A glutamate on a helix near the end of the target, a bacterial anti-sigma factor antagonist, points its charged side chain at a nanobody binder. Around it lie a stretch of loop and parts of neighbouring helices.

The target sequence is: MELITEKQSEVVVFKLKGRLDALTAPEFEQKCLKWLETGESRFAVDLGELEYISSAGIRSILLIAKRLKAQDGGLAFSRISGMVEKVFNIAGIYSLFPMCASLDEAAAQLKP

The starting nanobody is: EVQLVESGGGLVQAGGSLRLSCVASGIDVELYYMAWYRQPPGNERDWVATIRGERTFYADSVKGRFTVSRDNAKNTLYLQMNSLEPEDTATYYCWDSHNRIWGQGTLVTVSS

Predicted starting complex, target first:
């Protein structure tokens, strides 16, 4: 999995490429936890190049979402499609998050 | 079949106004996030505005000039564009977050 992260204004942006599964979810979690430790609480995650997500990936997202909510923040996604979208729907979590067509929209929806 | 049809585009002088419409069928605009995006000639599609429930969100470049709204009885999303500038020239698309569907677009040309 390729993972690019950067701070953009009031939001941390994550771009995921490849697979978010049991082998790669720990890297995603550690990056998120490091940003949380710096006081960041609003994450926008672009899924446009993510090809696959497993139940382990879903659990990581839910863990991070819970941590962000505890800091009065939140999690939003951009460009969900294909198998990843189906897995979000099967897991019953699709409606829990803003699902945007761009990172700019996702970041805007996270602002208080 | 879900379908989004934009209309209201045209040629307008700088400083002018236009109102775009997006008529939806096969979905209920009240229940889901709806957004406007635009694609300037030769460029990528940019986020413009989003309506989610009673909240509205705008890109910085259009804040104070554009207003997104909806008419649930007509199942229609609107974009009121005031104080138009040549940089607003683009094809405008509406976006349905639930089905991840774009309309066919309506061209807005702003002349100086």
């Amino acid at each position: 999995m390729e993972l690019i992260t950067e701070k953009q204004s009031e939001v941390v942006v994550f771009k995921l490429k490849g697979r978010l599964d049991a082998l790669t979810a720990p890297e995603f979690e550690q990056k998120c936890l490091k940003w949380l430790e710096t006081g960041e609480s609003r994450f926008a995650v672009d899924l446009g190049e993510l090809e696959y997500i497993s139940s382990a990936g879903i659990r990581s997202i839910l863990l991070i979402a819970k941590r962000l909510k505890a800091q009065d923040g939140g999690l939003a996604f951009s460009r969900i499609s294909g198998m990843v979208e189906k897995v979000f729907n099967i897991a019953g979590i699709y409606s829990l998050f803003p699902m945007c067509a761009s990172l700019d929209e996702a970041a805007a929806q996270l602002k208080p | 079949e879900v379908q989004l049809v934009e209309s209201g585009g045209g040629l307008v002088q700088a400083g002018g106004s236009l109102r775009l419409s997006c008529v939806a069928s096969g979905i209920d605009v009240e229940l889901y996030y709806m957004a406007w995006y635009r694609q300037p000639p030769g460029n990528e599609r940019d986020w413009v505005a989003t309506i989610r429930g009673e909240r509205t969100f705008y890109a910085d470049s259009v804040k104070g000039r554009f207003t997104v709204s909806r008419d649930n009885a007509k199942n229609t999303l609107y974009l009121q564009m005031n104080s138009l500038e040549p940089e607003d020239t683009a094809t405008y698309y509406c976006w349905d977050s639930h089905n991840r569907i774009w309309g066919q677009g309506t061209l807005v040309t702003v002349s100086s």

The structures are computed, so every effect on binding described here is a prediction, not a measurement. Numbering runs sequentially along each chain, with no antibody scheme.

That glutamate, Glu105, begins hydrogen-bonded to the binder's Tyr37 and Thr50. The binder's Trp47 covers the same helix, while its CDR3 reaches the target's Ile80, Glu85, Tyr94 and Ala101. Each step mutates the current lead, initially the starting nanobody, and is compared with it.

Step 1. How would Phe57Asn, in CDR2, change the interaction with the target?

Result: It is predicted to weaken it. Phenylalanine lies against the target's Ala108 and Gln109, whereas the smaller asparagine reaches only Ala108. The binder's Thr50 also loses its hold on target Glu105. The ring probably helps seat CDR2 against this helix, and Phe57 stays.

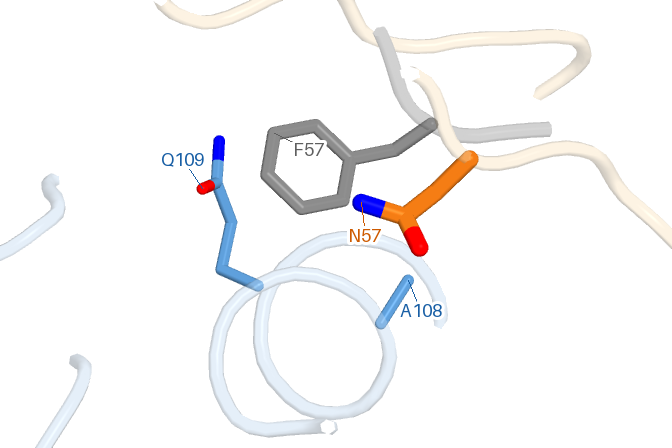
Phe57Asn beside target Ala108 and Gln109, with the old side chain gray, the new one orange and target residues blue. In every panel, a dashed line is a polar contact in that particular model; the text counts only contacts that most of the models share.

Step 2. Does Tyr33Lys/Ala35Pro, in CDR1, leave binding unchanged?

Result: No, predicted binding drops sharply, and the variant has no reliable docked position. Tyr33 rests on the target's Pro98, and Ala35 grazes target Glu105. Lysine adds a charge near a nonpolar ring, while proline may distort the binder's strand. Either could be responsible, and both are discarded.

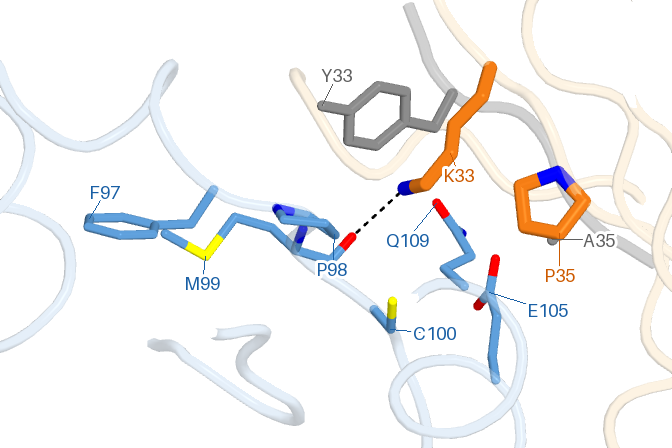
Tyr33Lys/Ala35Pro near target Pro98 and Glu105.

Step 3. Is Thr56Ile/Arg100Asn, in CDR2 and CDR3, deleterious to binding?

Result: No, it is predicted to be advantageous. Position 56 has no consistent target contact with either side chain. Arg100 lies against the target's Ile80 and Glu85 and hydrogen-bonds to the Ile80 backbone and Tyr94. Asparagine keeps only the backbone bond and adds one to Glu85. The binder's Trp95 gains packing on target Met99 and Cys100, although its Tyr33 leaves target Pro98. A shorter side chain may let CDR3 settle closer, but this step cannot separate the mutations. Both enter the current lead.

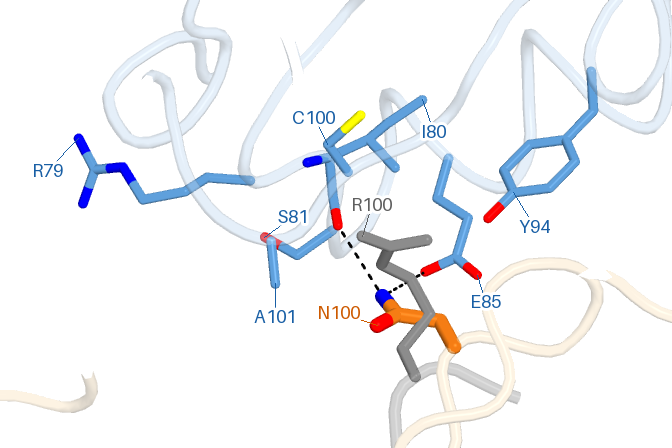
Arg100Asn among target Ile80, Glu85 and Tyr94.

Step 4. How would Arg52Tyr/Asn99Asp, in CDR2 and CDR3, change the interaction?

Result: It is predicted to weaken it greatly. Arg52 packs on the target's Pro98 and hydrogen-bonds to its Gln109. Tyrosine instead meets target Tyr94 and Ser95 as the whole binder shifts. Position 99 merely brushes the target, at Glu85 before and Ser81 after. The binder's Tyr32 and Tyr33 gain contacts around target Tyr94, but its Tyr37, Trp47 and Thr50 lose contacts with target Ala101, Asp104 and Glu105, respectively. That appears a poor trade, and neither mutation is kept.

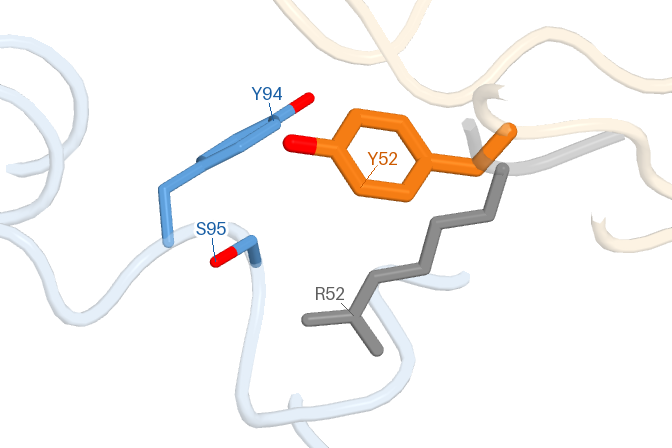
Arg52Tyr near target Tyr94 and Ser95, with the old binder laid onto the new pose.

Step 5. Does Tyr33Met, in CDR1, leave binding unchanged?

Result: No, predicted binding goes up. Tyr33 has no lasting target contact in the current lead, whereas methionine packs against the target's Gln109. The binder's Ser97 also gains a hydrogen bond to the backbone of target Met99. A flexible, unbranched side chain seems to fit this space better than a rigid ring. Met33 is carried forward.

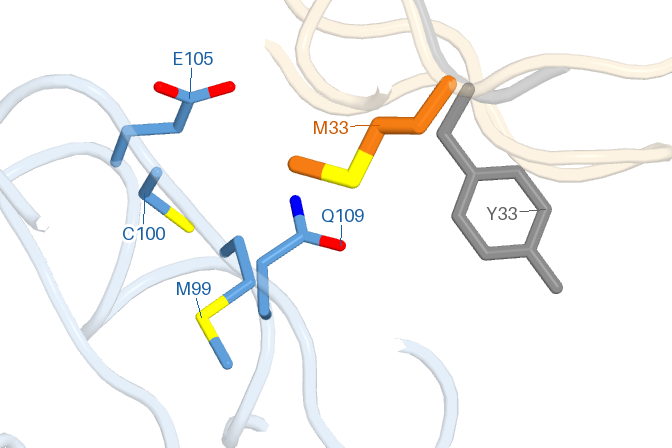
Tyr33Met with target Met99, Cys100, Glu105 and Gln109.

Step 6. Is Glu54Asp, in CDR2, deleterious to binding?

Result: No, it is predicted to be about neutral. Neither side chain engages the target consistently, so shortening it while keeping the charge plausibly matters little. The current lead retains Glu54.

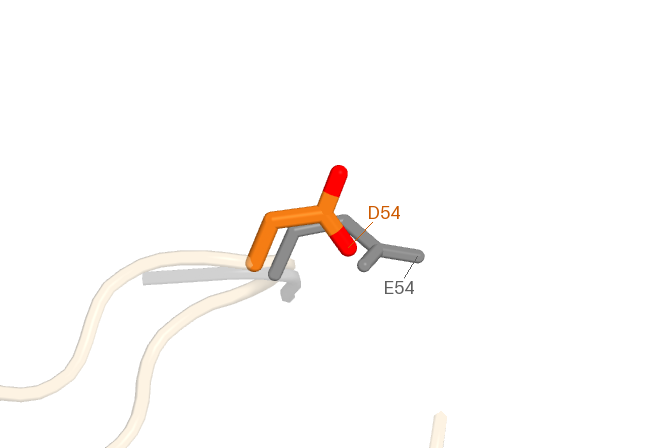
Glu54Asp, with no target residue close enough to be drawn.

Step 7. How would Arg52Asn, in CDR2, change the interaction?

Result: It is predicted to weaken it. In the current lead, arginine packs on the target's Pro98. Asparagine gives this up for a hydrogen bond to target Gln109. A polar tip alone apparently cannot replace arginine's long chain, so Arg52 stays.

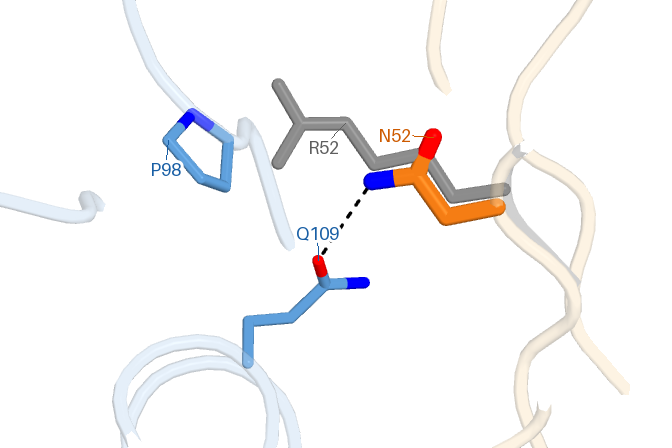
Arg52Asn near target Pro98 and Gln109.

Step 8. Does Arg52Ile/His98Tyr, in CDR2 and CDR3, leave binding unchanged?

Result: No, predicted binding falls steeply, with no dependable pose. Isoleucine replaces the arginine resting on target Pro98 with a short, branched, nonpolar group. Tyrosine enlarges a residue that only skims target Tyr94. Losing arginine is a plausible cause given step 7, but tyrosine may contribute. Both are dropped.

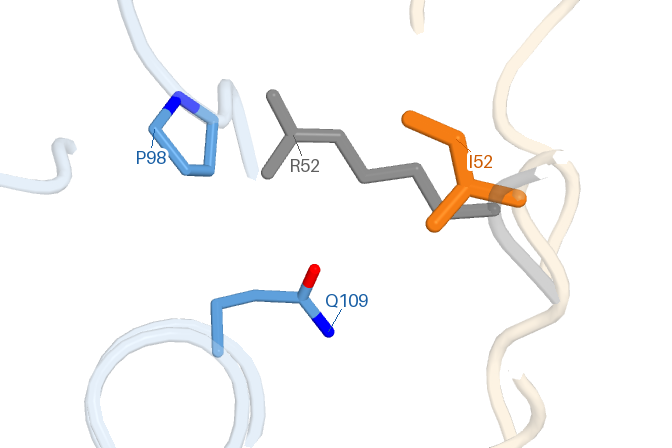
Arg52Ile near target Pro98 and Gln109, with the variant laid onto the earlier design's pose.

Step 9. Is Met33Leu/Ala35Lys, in CDR1, deleterious to binding?

Result: Yes, it is predicted to be strongly deleterious, and the complex cannot be modelled with confidence. Leucine may lack methionine's reach toward target Gln109. Lysine might seem a natural partner for target Glu105, but alanine already just touches that residue, so there may be no room. Both poor variants at position 35 also alter position 33, leaving the cause open. The current lead stands.

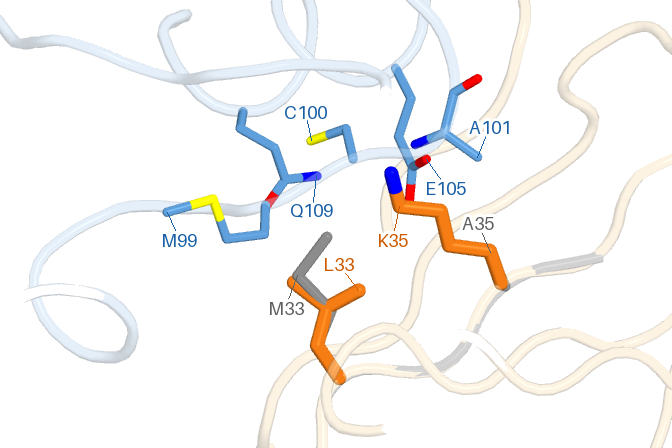
Met33Leu/Ala35Lys near target Glu105 and Gln109, with the variant laid onto the earlier design's pose.

Step 10. How would Asn100Tyr, in CDR3, change the interaction?

Result: It is predicted to weaken it greatly. Tyrosine preserves the hydrogen bond to the target's Ile80 backbone and adds packing on that residue. At target Gln109, the binder's Arg52 gains contact while its Met33 loses it. These exchanges do not explain so large a drop, though bulk here may disturb how the binder sits. Asn100 stays.

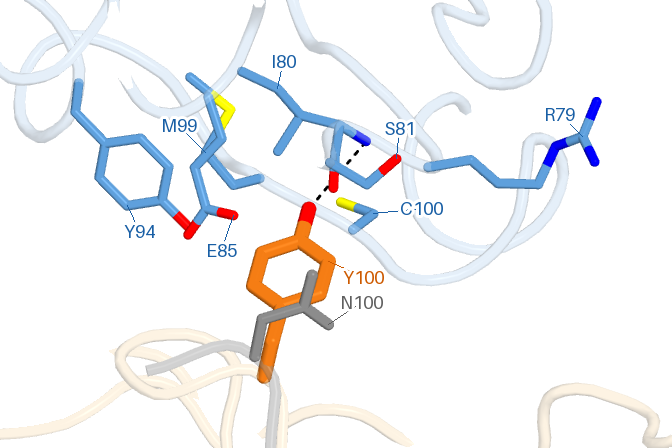
Asn100Tyr among target Ile80, Glu85 and Tyr94.

Step 11. Does Arg55Leu/Phe57Lys, in CDR2, leave binding unchanged?

Result: Yes, predicted binding is about the same. Leucine loses arginine's hydrogen bond to the backbone of target Lys111. Lysine gives up phenylalanine's packing on target Gln109, keeps Ala108, and bonds to the backbone of Lys111 and Pro112. One positive side chain seems to take over from another at the target's C-terminus. Neither mutation is adopted.

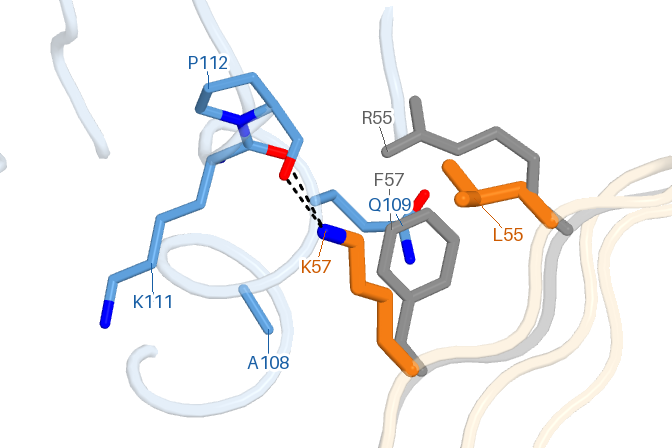
Arg55Leu/Phe57Lys beside target Ala108, Gln109, Lys111 and Pro112.

Step 12. Is Trp95Met, in CDR3, deleterious to binding?

Result: Yes, severely so in the prediction. Tryptophan spans the target's Met99, Cys100 and Ala101, while methionine touches only Ala101. The binder's Ser97 also loses its hydrogen bonds to target Tyr94 and Met99, and its Asn100 loses the bond to target Ile80. The broad indole ring probably both covers the target loop and positions the rest of CDR3. Trp95 is retained.

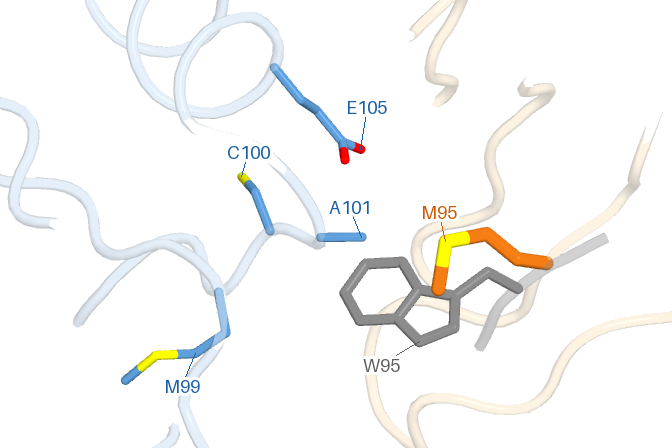
Trp95Met against target Met99, Cys100 and Ala101.

Step 13. How would Arg52Val, in CDR2, change the interaction?

Result: It is predicted to weaken it drastically, leaving no trustworthy binding position. Valine has neither the length that lets arginine lie on target Pro98 nor a polar group to offer target Gln109. This single mutation suggests that being hydrophobic is not enough here. Arg52 remains.

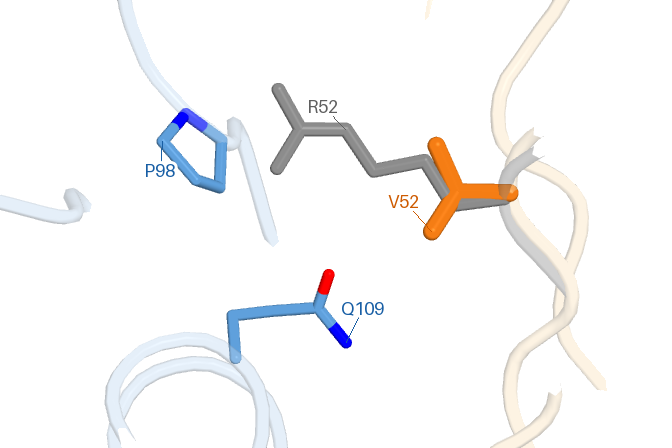
Arg52Val near target Pro98 and Gln109, with the variant laid onto the earlier design's pose.

Step 14. Does Tyr32Asn/Phe57His, in CDR1 and CDR2, leave binding unchanged?

Result: No, predicted binding goes up. Position 32 makes no steady target contact before or after. Histidine keeps phenylalanine's packing on target Ala108 and replaces the packing on Gln109 with a hydrogen bond. A polar ring plausibly suits a methyl group beside an amide, although an indirect benefit from Asn32 cannot be excluded. Both mutations join the current lead.

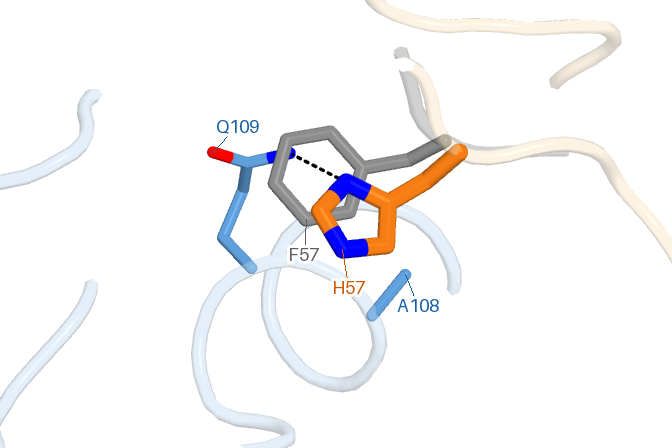
Phe57His beside target Ala108 and Gln109.

Step 15. Is Arg52Phe, in CDR2, deleterious to binding?

Result: Yes, the predicted loss is large, and no convincing pose emerges. In the current lead, arginine hydrogen-bonds to the target's Gln109, which phenylalanine cannot do. Since valine, asparagine and phenylalanine each fare worse alone, the position seems to need length, flexibility and a polar or charged tip together. Arg52 is kept.

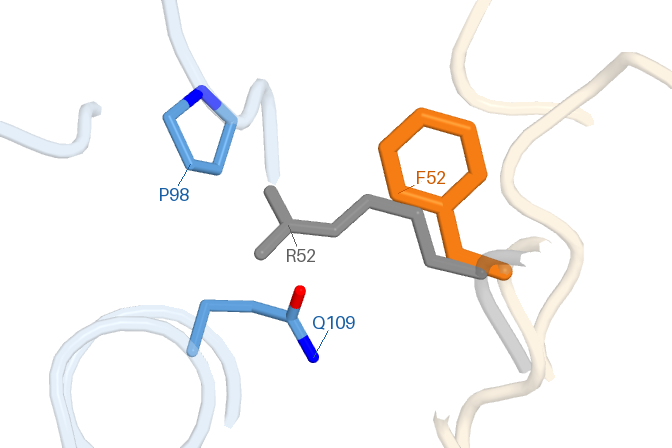
Arg52Phe near target Pro98 and Gln109, with the variant laid onto the earlier design's pose.

Step 16. How would Ser97Trp/His98Val, in CDR3, change the interaction?

Result: It is predicted to weaken it greatly, and the binder's placement becomes uncertain. Ser97 bonds through its own backbone to target Tyr94 and also bonds to the backbone of target Met99, while His98 only grazes Tyr94. Tryptophan could crowd this close approach, but valine's share is unknown. Neither is carried forward.

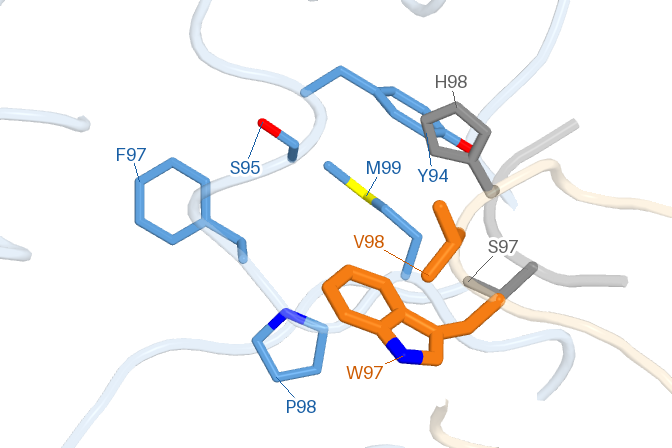
Ser97Trp/His98Val near target Tyr94, Pro98 and Met99.

Step 17. Does Asn100Arg, in CDR3, leave binding unchanged?

Result: No, predicted binding goes down. Arginine keeps the bond to the target's Ile80 backbone, packs on Ile80 and Glu85, and replaces asparagine's hydrogen bond to Glu85 with a salt bridge. The binder's Arg52 also regains target Pro98. The contacts alone would suggest a gain, but ordering and desolvating a long, charged side chain may cost more than it returns. This reversal supports crediting Asn100 in step 3, and asparagine stays.

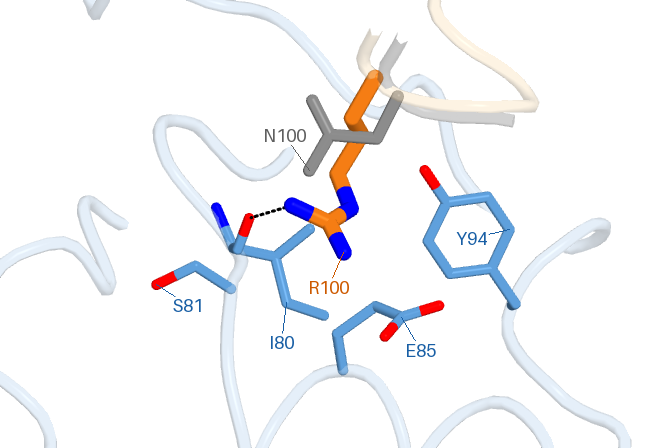
Asn100Arg among target Ile80, Glu85 and Tyr94.

Step 18. Is Thr50Asn/Arg55Trp, in CDR2, deleterious to binding?

Result: Yes, it is predicted to be highly deleterious. Like threonine, asparagine packs on and hydrogen-bonds to target Glu105. Tryptophan loses arginine's bond to the backbone of target Lys111, and no substitute appears as it does in step 11. That loss may contribute, but the contacts do not settle which mutation causes so large a decline. Both are set aside.

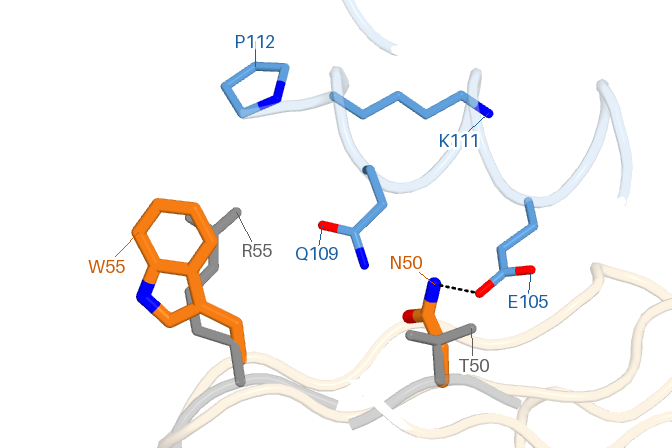
Thr50Asn/Arg55Trp near target Glu105, Gln109, Lys111 and Pro112.

Step 19. How would His57Leu/Asn100His, in CDR2 and CDR3, change the interaction?

Result: It is predicted to weaken it. Leucine packs on target Ala108 and Gln109 but cannot hydrogen-bond to the latter. Histidine at position 100 keeps the bond to the target's Ile80 backbone and packs on Ile80 and Glu85, but loses the bond to Glu85. Each mutation trades a polar contact for packing, and either may be costly. The current lead is unchanged.

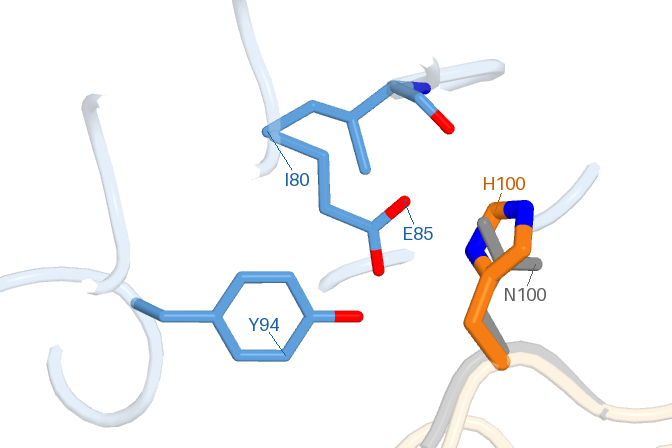
Asn100His among target Ile80, Glu85 and Tyr94.

The best design overall comes from step 14 and carries Tyr32Asn/Tyr33Met/Thr56Ile/Phe57His/Arg100Asn. It is predicted to bind far better than the starting nanobody, with a confidently modelled interface.

Its sequence is: EVQLVESGGGLVQAGGSLRLSCVASGIDVELNMMAWYRQPPGNERDWVATIRGERIHYADSVKGRFTVSRDNAKNTLYLQMNSLEPEDTATYYCWDSHNNIWGQGTLVTVSS

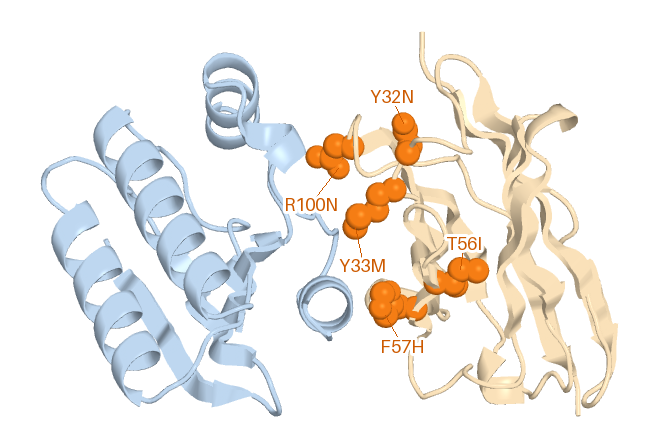
The final complex, with the target pale blue, the binder pale orange and side chains that differ from the start shown as orange spheres.

The predictions favor a binder that covers the target from Met99 to Ala108 with aromatic side chains and surrounds them with well-fitted hydrogen bonds. Binder Trp95 has the clearest support, spanning target Met99 to Ala101. Binder Tyr37 bonds to target Ala101, Ser102 and Glu105, binder Thr50 also bonds to Glu105, and binder Trp47 and Trp102 pack on the helix and Ala101, respectively. These last four are present throughout the leads, though none is tested alone.

Around target Pro98 and Gln109, the predictions favor flexible methionine at binder position 33, arginine at 52 and, less certainly, histidine at 57. A positive side chain at 55, or perhaps 57, suits the target's C-terminal backbone. In CDR3, compact polar residues fare best: serine at 97 beside target Tyr94 and Met99, and asparagine at 100 between target Ile80 and Glu85.

The predictions argue against replacing the binder's Arg52, shrinking its Trp95, or enlarging its Asn100, even to gain a salt bridge. Paired mutations also suggest caution with proline or lysine at binder position 35 and tryptophan at 55 or 97.